Mutating a nanobody against a Conidiobolus coronatus C2 domain-containing protein

Target sequence: MTKILVDVIAARNLKGEDGLLGKNDPYLQLKVGNMLTGQKHKTKTHKNVGSQVDFGESFEFDVHENDDLKVRLYDDDTIMDDKIGEAKIPLRGLFEHGQLQSWFPLGEGSKCNGEVLLNIHT

Starting nanobody: QVQLVESGGGLVQAGGSLRLSCAASGSISSMDWVGWYRQAPGKQREVVATSIRGRTPYYADSVKGRFTISRDNDKNTVDLQMNNLKPEDTADYYCRALKRLSSSSSDDYWGQGTQVTVSS

In silico complex, binder last:
């Protein structure tokens, strides 16, 4: 087990323009391990933002080289949270280079609903 | 509590340079994450550069190679050196500082902003 830090910096190009642009309340959920027993963190909700979010939160995880970091961006709704998009980030590259810093797409191809800027390091 | 005050903004011709400085009332060396953000008229605020302790700085693609973020612990400032300025760099520029891993929103500080105008 190695301790890593995940810095959640920003999100951009968020899809939510179906008449709900001024009502997006995004937060990012981060997980390592399986969905039921793994480590989970989430950012605070950023209220009434458009397609761009400035997060500014950091989280620790205890990981193995072959783990994935799973992130999901949600729109926090009073009735039911809607998933905006998700990414699965293999951590093997982190252990090779000590750091991963990138805009990670939240989805694939035409189903990409935005990007999240993360800095991940040991 | 930390207060952040930006300075160094102003009017400059395209191709020119400006150095923005962000003075902190508390020790900037205790802040793990510092950054510069900007908001152009009619646009959402965006991250320009971040300096996270012990890590390579991040720069937005639009400013990479032209802007440099730095910390000066002796002067207790966070600076943004802006070279080869372009009209699209015109914006209000904001300094931010925060402690990593804090659960308190009171450890996330923003400055009041300084205006940069780049004339063609």
């Amino acid at each position: 087990m190695t301790k890593i830090l995940v810095d959640v910096i920003a999100a951009r190009n968020l899809k939510g323009e179906d008449g709900l642009l001024g009502k997006n309340d995004p937060y990012l959920q981060l997980k390592v391990g399986n969905m039921l027993t793994g480590q989970k963190h989430k950012t605070k909700t950023h209220k009434n933002v458009g397609s761009q979010v400035d997060f500014g939160e950091s989280f620790e995880f205890d990981v193995h080289e072959n783990d994935d970091l799973k992130v999901r961006l949600y729109d926090d709704d009073t009735i039911m949270d809607d998933k905006i998009g998700e990414a699965k980030i293999p951590l093997r590259g982190l252990f090779e280079h000590g750091q991963l810093q990138s805009w990670f797409p939240l989805g694939e191809g035409s189903k990409c609903n935005g990007e999240v800027l993360l800095n991940i390091h040991t | 509590q930390v207060q952040l005050v930006e300075s160094g903004g102003g009017l400059v011709q395209a191709g020119g340079s400006l150095r923005l400085s962000c003075a902190a009332s508390g020790s900037i060396s205790s802040m793990d994450w510092v950054g510069w953000y900007r908001q152009a008229p009619g646009k959402q605020r965006e991250v320009v550069a971040t300096s996270i302790r012990g890590r390579t700085p991040y720069y937005a693609d639009s400013v990479k190679g032209r802007f440099t973020i730095s910390r000066d612990n002796d002067k207790n400032t966070v600076d943004l050196q802006m070279n080869n300025l372009k009209p699209e760099d015109t914006a209000d520029y904001y300094c931010r500082a925060l402690k990593r891993l804090s659960s308190s929103s009171s450890d996330d500080y923003w400055g009041q902003g300084t205006q940069v105008t780049v004339s063609s």

The site on this C2 domain-containing protein consists mostly of strands, including target residues L5, D7, I9, H41, G56 to E60, Q99, Q101, W103, L117, N119 and H121. Target loops add Q52, D54, F55, G98 and T122. Numbering is sequential along each chain, with no antibody scheme applied. Nothing here is assayed: all structures and effects on binding are model predictions.

Step 1. The Y58→I, L101→I variant is predicted to bind worse than the starting nanobody, which remains the working design. In CDR2, Y58 lies against target Q101 and L117 and hydrogen-bonds to W103, whereas isoleucine reaches only Q101. In CDR3, position 101 loses just a glancing contact with target S58. The tyrosine looks like the greater loss, though the two mutations are not separated.

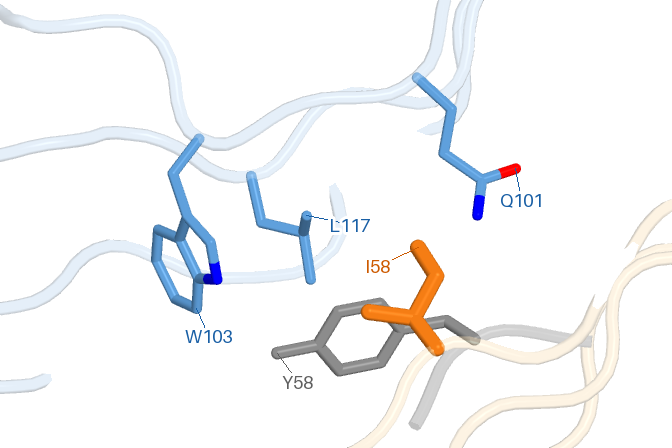
Y58→I beside target Q101, W103 and L117, with the old side chain gray, the new one orange and target residues blue. Dashes in these pictures mark polar contacts in a single prediction; only those that persist from model to model count as bonds in the text.

Step 2. If R55→Y and L98→I are made, predicted binding is far poorer. In CDR2, R55 hydrogen-bonds to target H121 and the T122 backbone, while L98 in CDR3 rests on target G56. The variant cannot be placed reliably, so its contacts are unknown and neither mutation can be singled out.

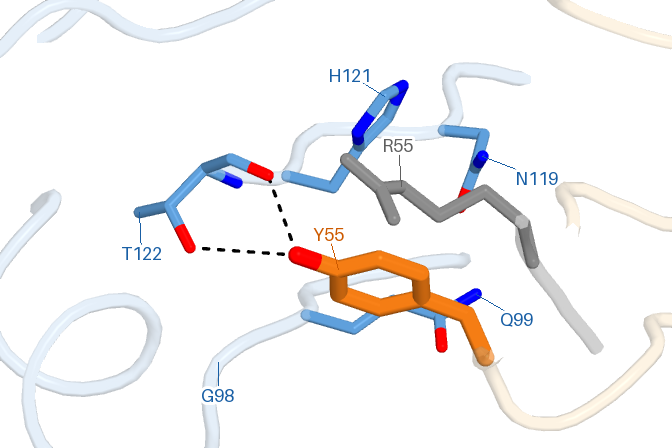
R55→Y with target Q99, H121 and T122.

Step 3. My read on L101→K is a probable loss in predicted affinity. The leucine only brushes target S58, and lysine finds no lasting partner. Binder R96 also loses its hydrogen bond to the target F55 backbone, so the cost may be indirect, through the shape of CDR3.

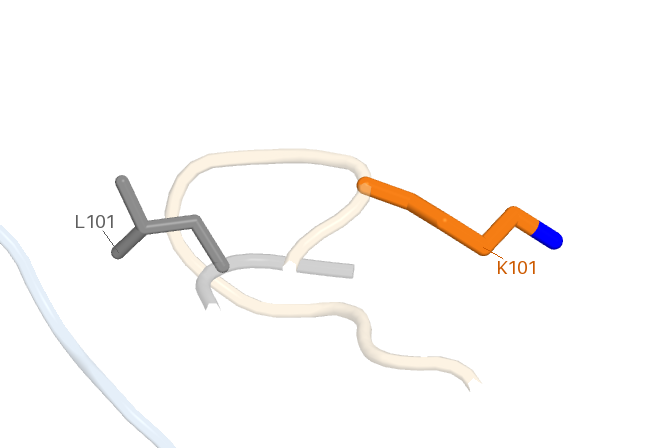
L101→K, with the earlier binder superposed on the new pose and no target residue near enough to draw.

Step 4. The variant with Y58→V and S105→K is modelled as a compromised binder. Valine, like isoleucine, keeps target Q101 but loses W103 and L117, suggesting that branched aliphatic side chains cannot span this patch. In CDR3, position 105 gives up a faint contact with target K44. New contacts elsewhere, including binder T50 to target Q101, do not compensate.

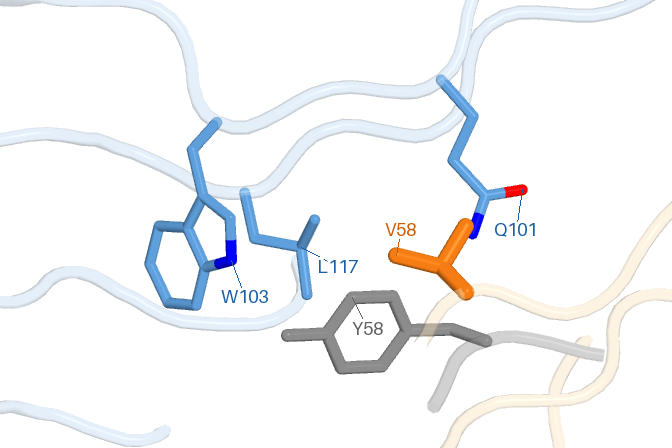
Y58→V with target Q101, W103 and L117.

Step 5. Relative to the working design, T56→L is predicted to favor complex formation. This CDR2 threonine only grazes target Q99 and Q101, while leucine settles against Q99. The added nonpolar contact plausibly outweighs binder R100 slipping off target L5 and S58. L56 joins the working design.

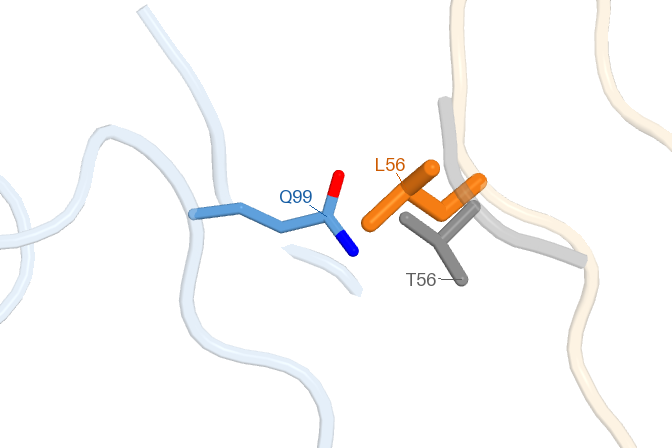
T56→L with target Q99.

Step 6. The R55→K variant is predicted to bind far worse. In the working design, R55 forms a salt bridge with target D7. Lysine lies against target Q99 and H121 without that bridge, and the pose shifts: binder W33 leaves target G56, and framework Q44 loses hydrogen bonds to the target backbone at S51 and Q52. Depriving the D7 carboxylate of a partner may be the cause.

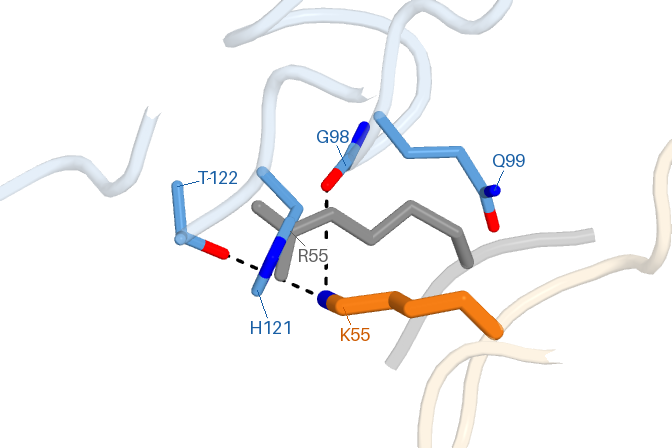
R55→K near target Q99, H121 and T122, with the earlier binder superposed on the new pose.

Step 7. If T50→D, L56→R, Y58→F and L98→K are made, binding is expected to be far poorer. No reliable pose emerges. Charges replace neutral residues facing target I9, Q99 and G56, and phenylalanine lacks the hydroxyl available for bonding to target W103. Any of these could contribute.

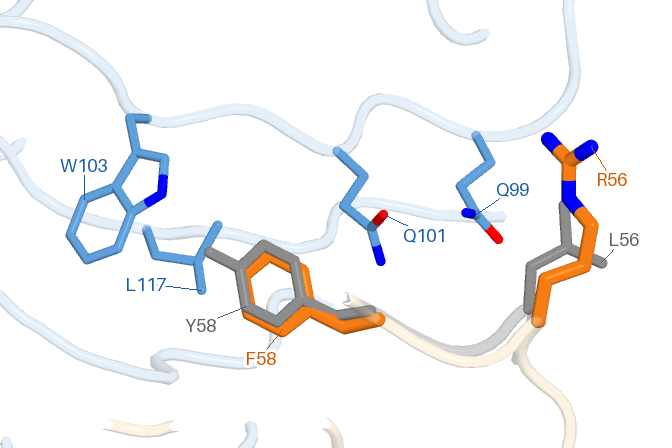
Y58→F and L56→R near target Q99, Q101, W103 and L117, with the variant superposed on the earlier pose.

Step 8. My read on I52→T with L98→I is a probable gain in predicted affinity. In CDR2, I52 sits against target D7 and I9. Threonine instead hydrogen-bonds to target D7 and N119 and touches H121, and its hydroxyl seems better suited to these polar neighbors. Binder R55 trades its D7 bridge for hydrogen bonds to target T122. I98 rests on target G56 as leucine does, so the contacts point to T52 without isolating it. Both mutations are carried forward.

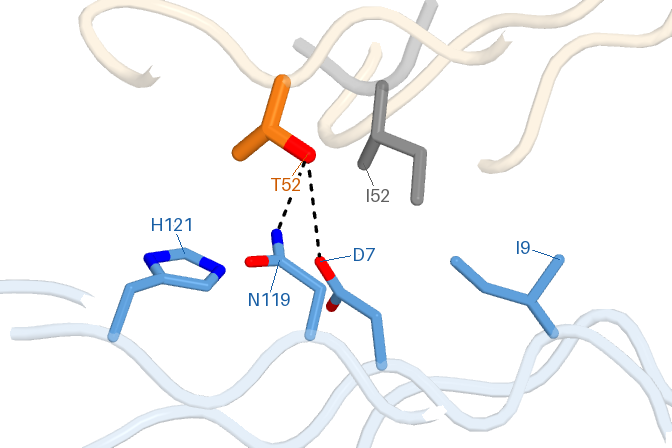
I52→T with target D7, I9, N119 and H121.

Step 9. Made on this background, R55→K is modelled as roughly equivalent to the working design. Lysine keeps the contacts with target Q99 and H121 and a hydrogen bond to T122, while its backbone partner switches from T122 to G98. The contrast with step 6 suggests that arginine is dispensable once binder T52 satisfies target D7. The working design keeps R55.

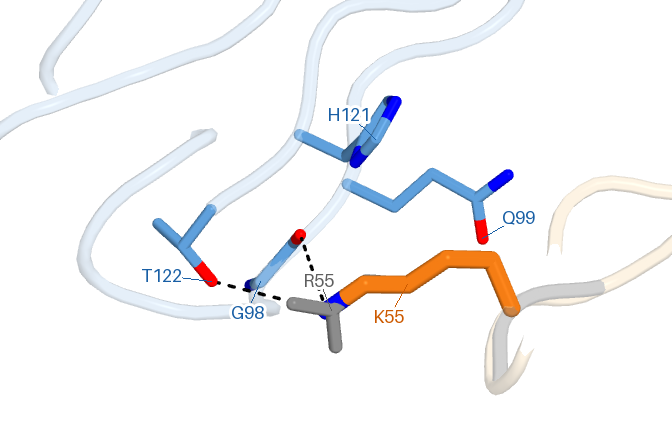
R55→K with target G98, Q99, H121 and T122.

Step 10. I98→N is predicted to strongly disfavor complex formation. Asparagine replaces close packing against target G56 with a hydrogen bond to its backbone. Among other rearrangements, binder T50 leaves target I9 and binder T52 loses target N119. Glycine leaves a flat patch on the strand, which a nonpolar side chain probably covers better than an amide that must shed water.

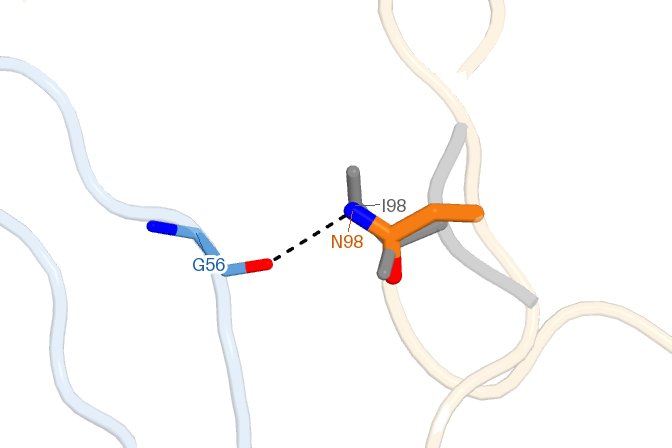
I98→N near target G56, with the earlier binder superposed on the new pose.

Step 11. The T52→S, S104→R variant is predicted to bind worse. Serine keeps the bond to target N119 but loses D7 and H121, perhaps because threonine's methyl group both fills space and orients the hydroxyl. In CDR3, R104 retains target H41 and adds F59. The visible losses are at position 52, though the arginine may share responsibility.

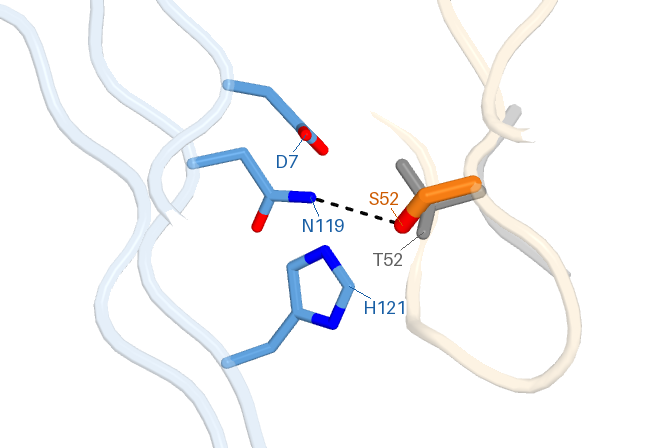
T52→S with target D7, N119 and H121.

Step 12. If D32→S, R55→K, L56→T and D108→S are made, binding is expected to be better. In CDR1, D32 has no stable partner, whereas serine hydrogen-bonds to target S58. K55 repeats its step 9 contacts. Position 56 now bonds to target Q99 and Q101 through its backbone, which may explain why leucine can go. S108 in CDR3 stays marginal, near target G56.

Binder W33 gains a bond to the target E57 backbone, framework V47 meets target I9, and binder R96 takes over the target D54 salt bridge from R45. Removing two carboxylates may suit this acidic site. R55→K alone makes little difference, so the gain probably involves the others. All four enter the working design.

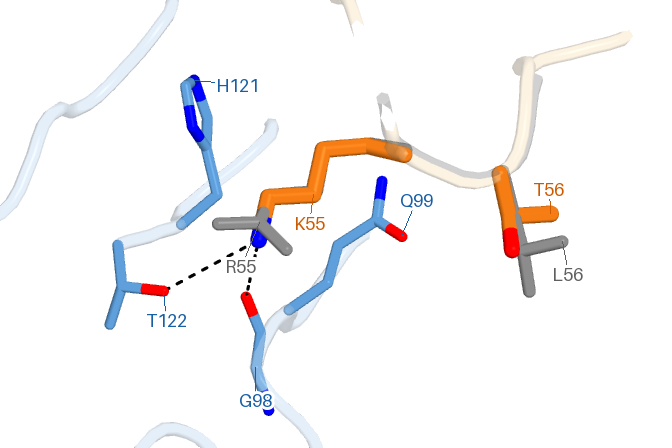
R55→K and L56→T with target G98, Q99, H121 and T122.

Step 13. I read P57→Y with R100→K as a probable loss in predicted affinity. Position 57 in CDR2 loses its backbone hydrogen bond to target Q101, possibly because proline holds the loop in shape. In CDR3, lysine keeps arginine's contact with target L5 and salt bridge to E60, but no longer lies along S58 and E60. Binder T52 also loses target D7 and H121, and new contacts from T56 do not make up the difference.

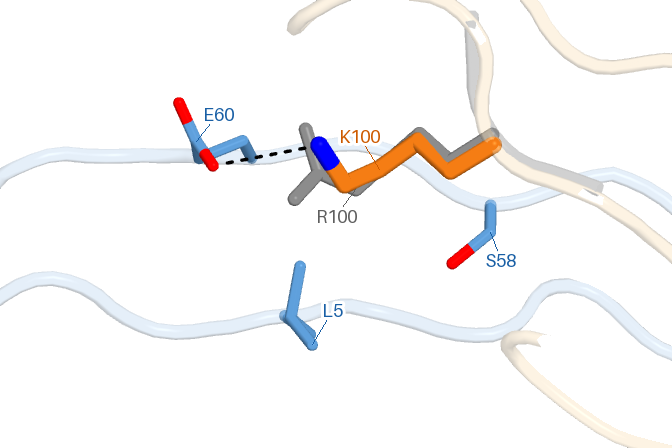
R100→K with target L5, S58 and E60.

Step 14. The variant with T50→K, R96→K, R100→K and S104→A is modelled as a severely compromised binder, with no dependable pose. It puts a long, charged side chain beside target I9, replaces the arginines that bridge target D54 and E60, and removes a hydroxyl near target H41. Their separate costs are unknown.

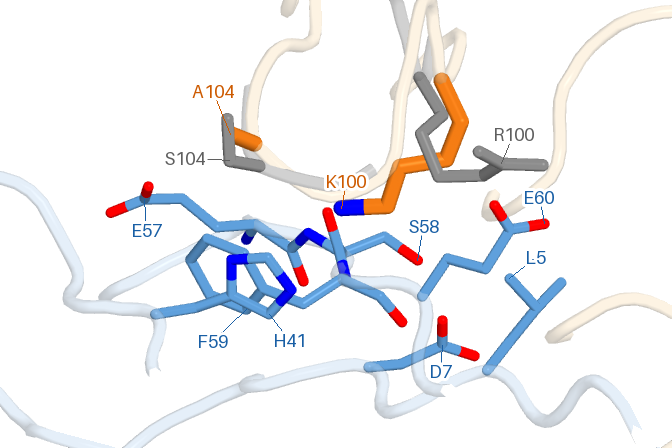
R100→K and S104→A near target L5, H41, S58 and E60, with the variant superposed on the earlier pose.

Step 15. K55→R is predicted to leave complex formation essentially unaffected. Arginine holds target Q99, H121 and T122, bonding to the backbone of T122 instead of G98, and framework W110 gains contact with target D54. This mirrors step 9, and K55 stays.

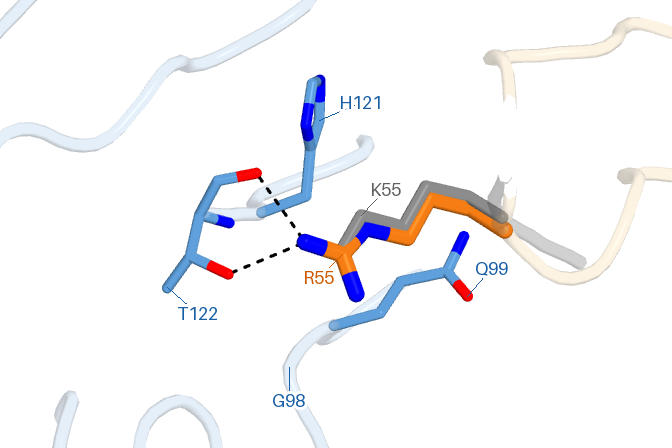
K55→R with target G98, Q99, H121 and T122.

The best design overall comes from step 12 and differs from the start by D32→S, I52→T, R55→K, L98→I and D108→S. It is predicted to bind far better than the starting nanobody, with a confidently modelled interface.

Final sequence: QVQLVESGGGLVQAGGSLRLSCAASGSISSMSWVGWYRQAPGKQREVVATSTRGKTPYYADSVKGRFTISRDNDKNTVDLQMNNLKPEDTADYYCRAIKRLSSSSSDSYWGQGTQVTVSS

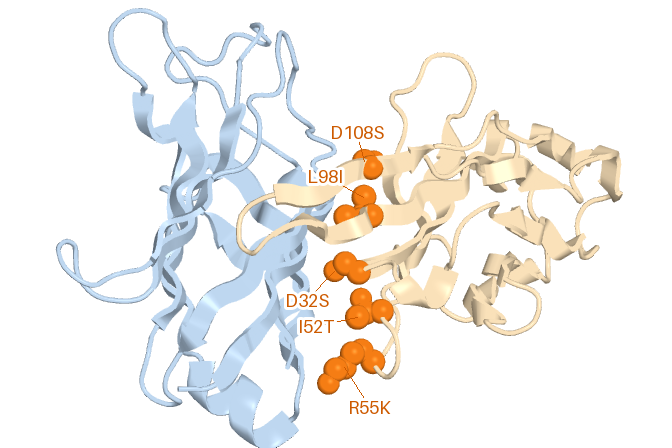
The final complex, with the target pale blue, the binder pale orange and side chains that differ from the start as orange spheres.

Against this target, the predictions favor a CDR2 that gives target D7 a polar partner, preferably T52, which also reaches target N119 and H121. With that in place, either lysine or arginine serves at binder position 55. The favored design keeps Y58 across target Q101, W103 and L117, and uses the backbone of T56 and P57 to hold target Q99 and Q101.

Elsewhere, the predictions favor a nonpolar residue such as isoleucine at binder position 98 over target G56. Binder W33, V47 and T50 surround target I9, binder R96 and R100 pair with target D54 and E60, and neutral S32 bonds to target S58, though none of these is tested alone. The clearest things to avoid are asparagine at binder position 98, lysine at 101, and removing R55 while it bridges target D7. Combined mutations also argue, less directly, against smaller aliphatic residues at 58, serine at 52, a charge at 50, and lysine in place of the CDR3 arginines.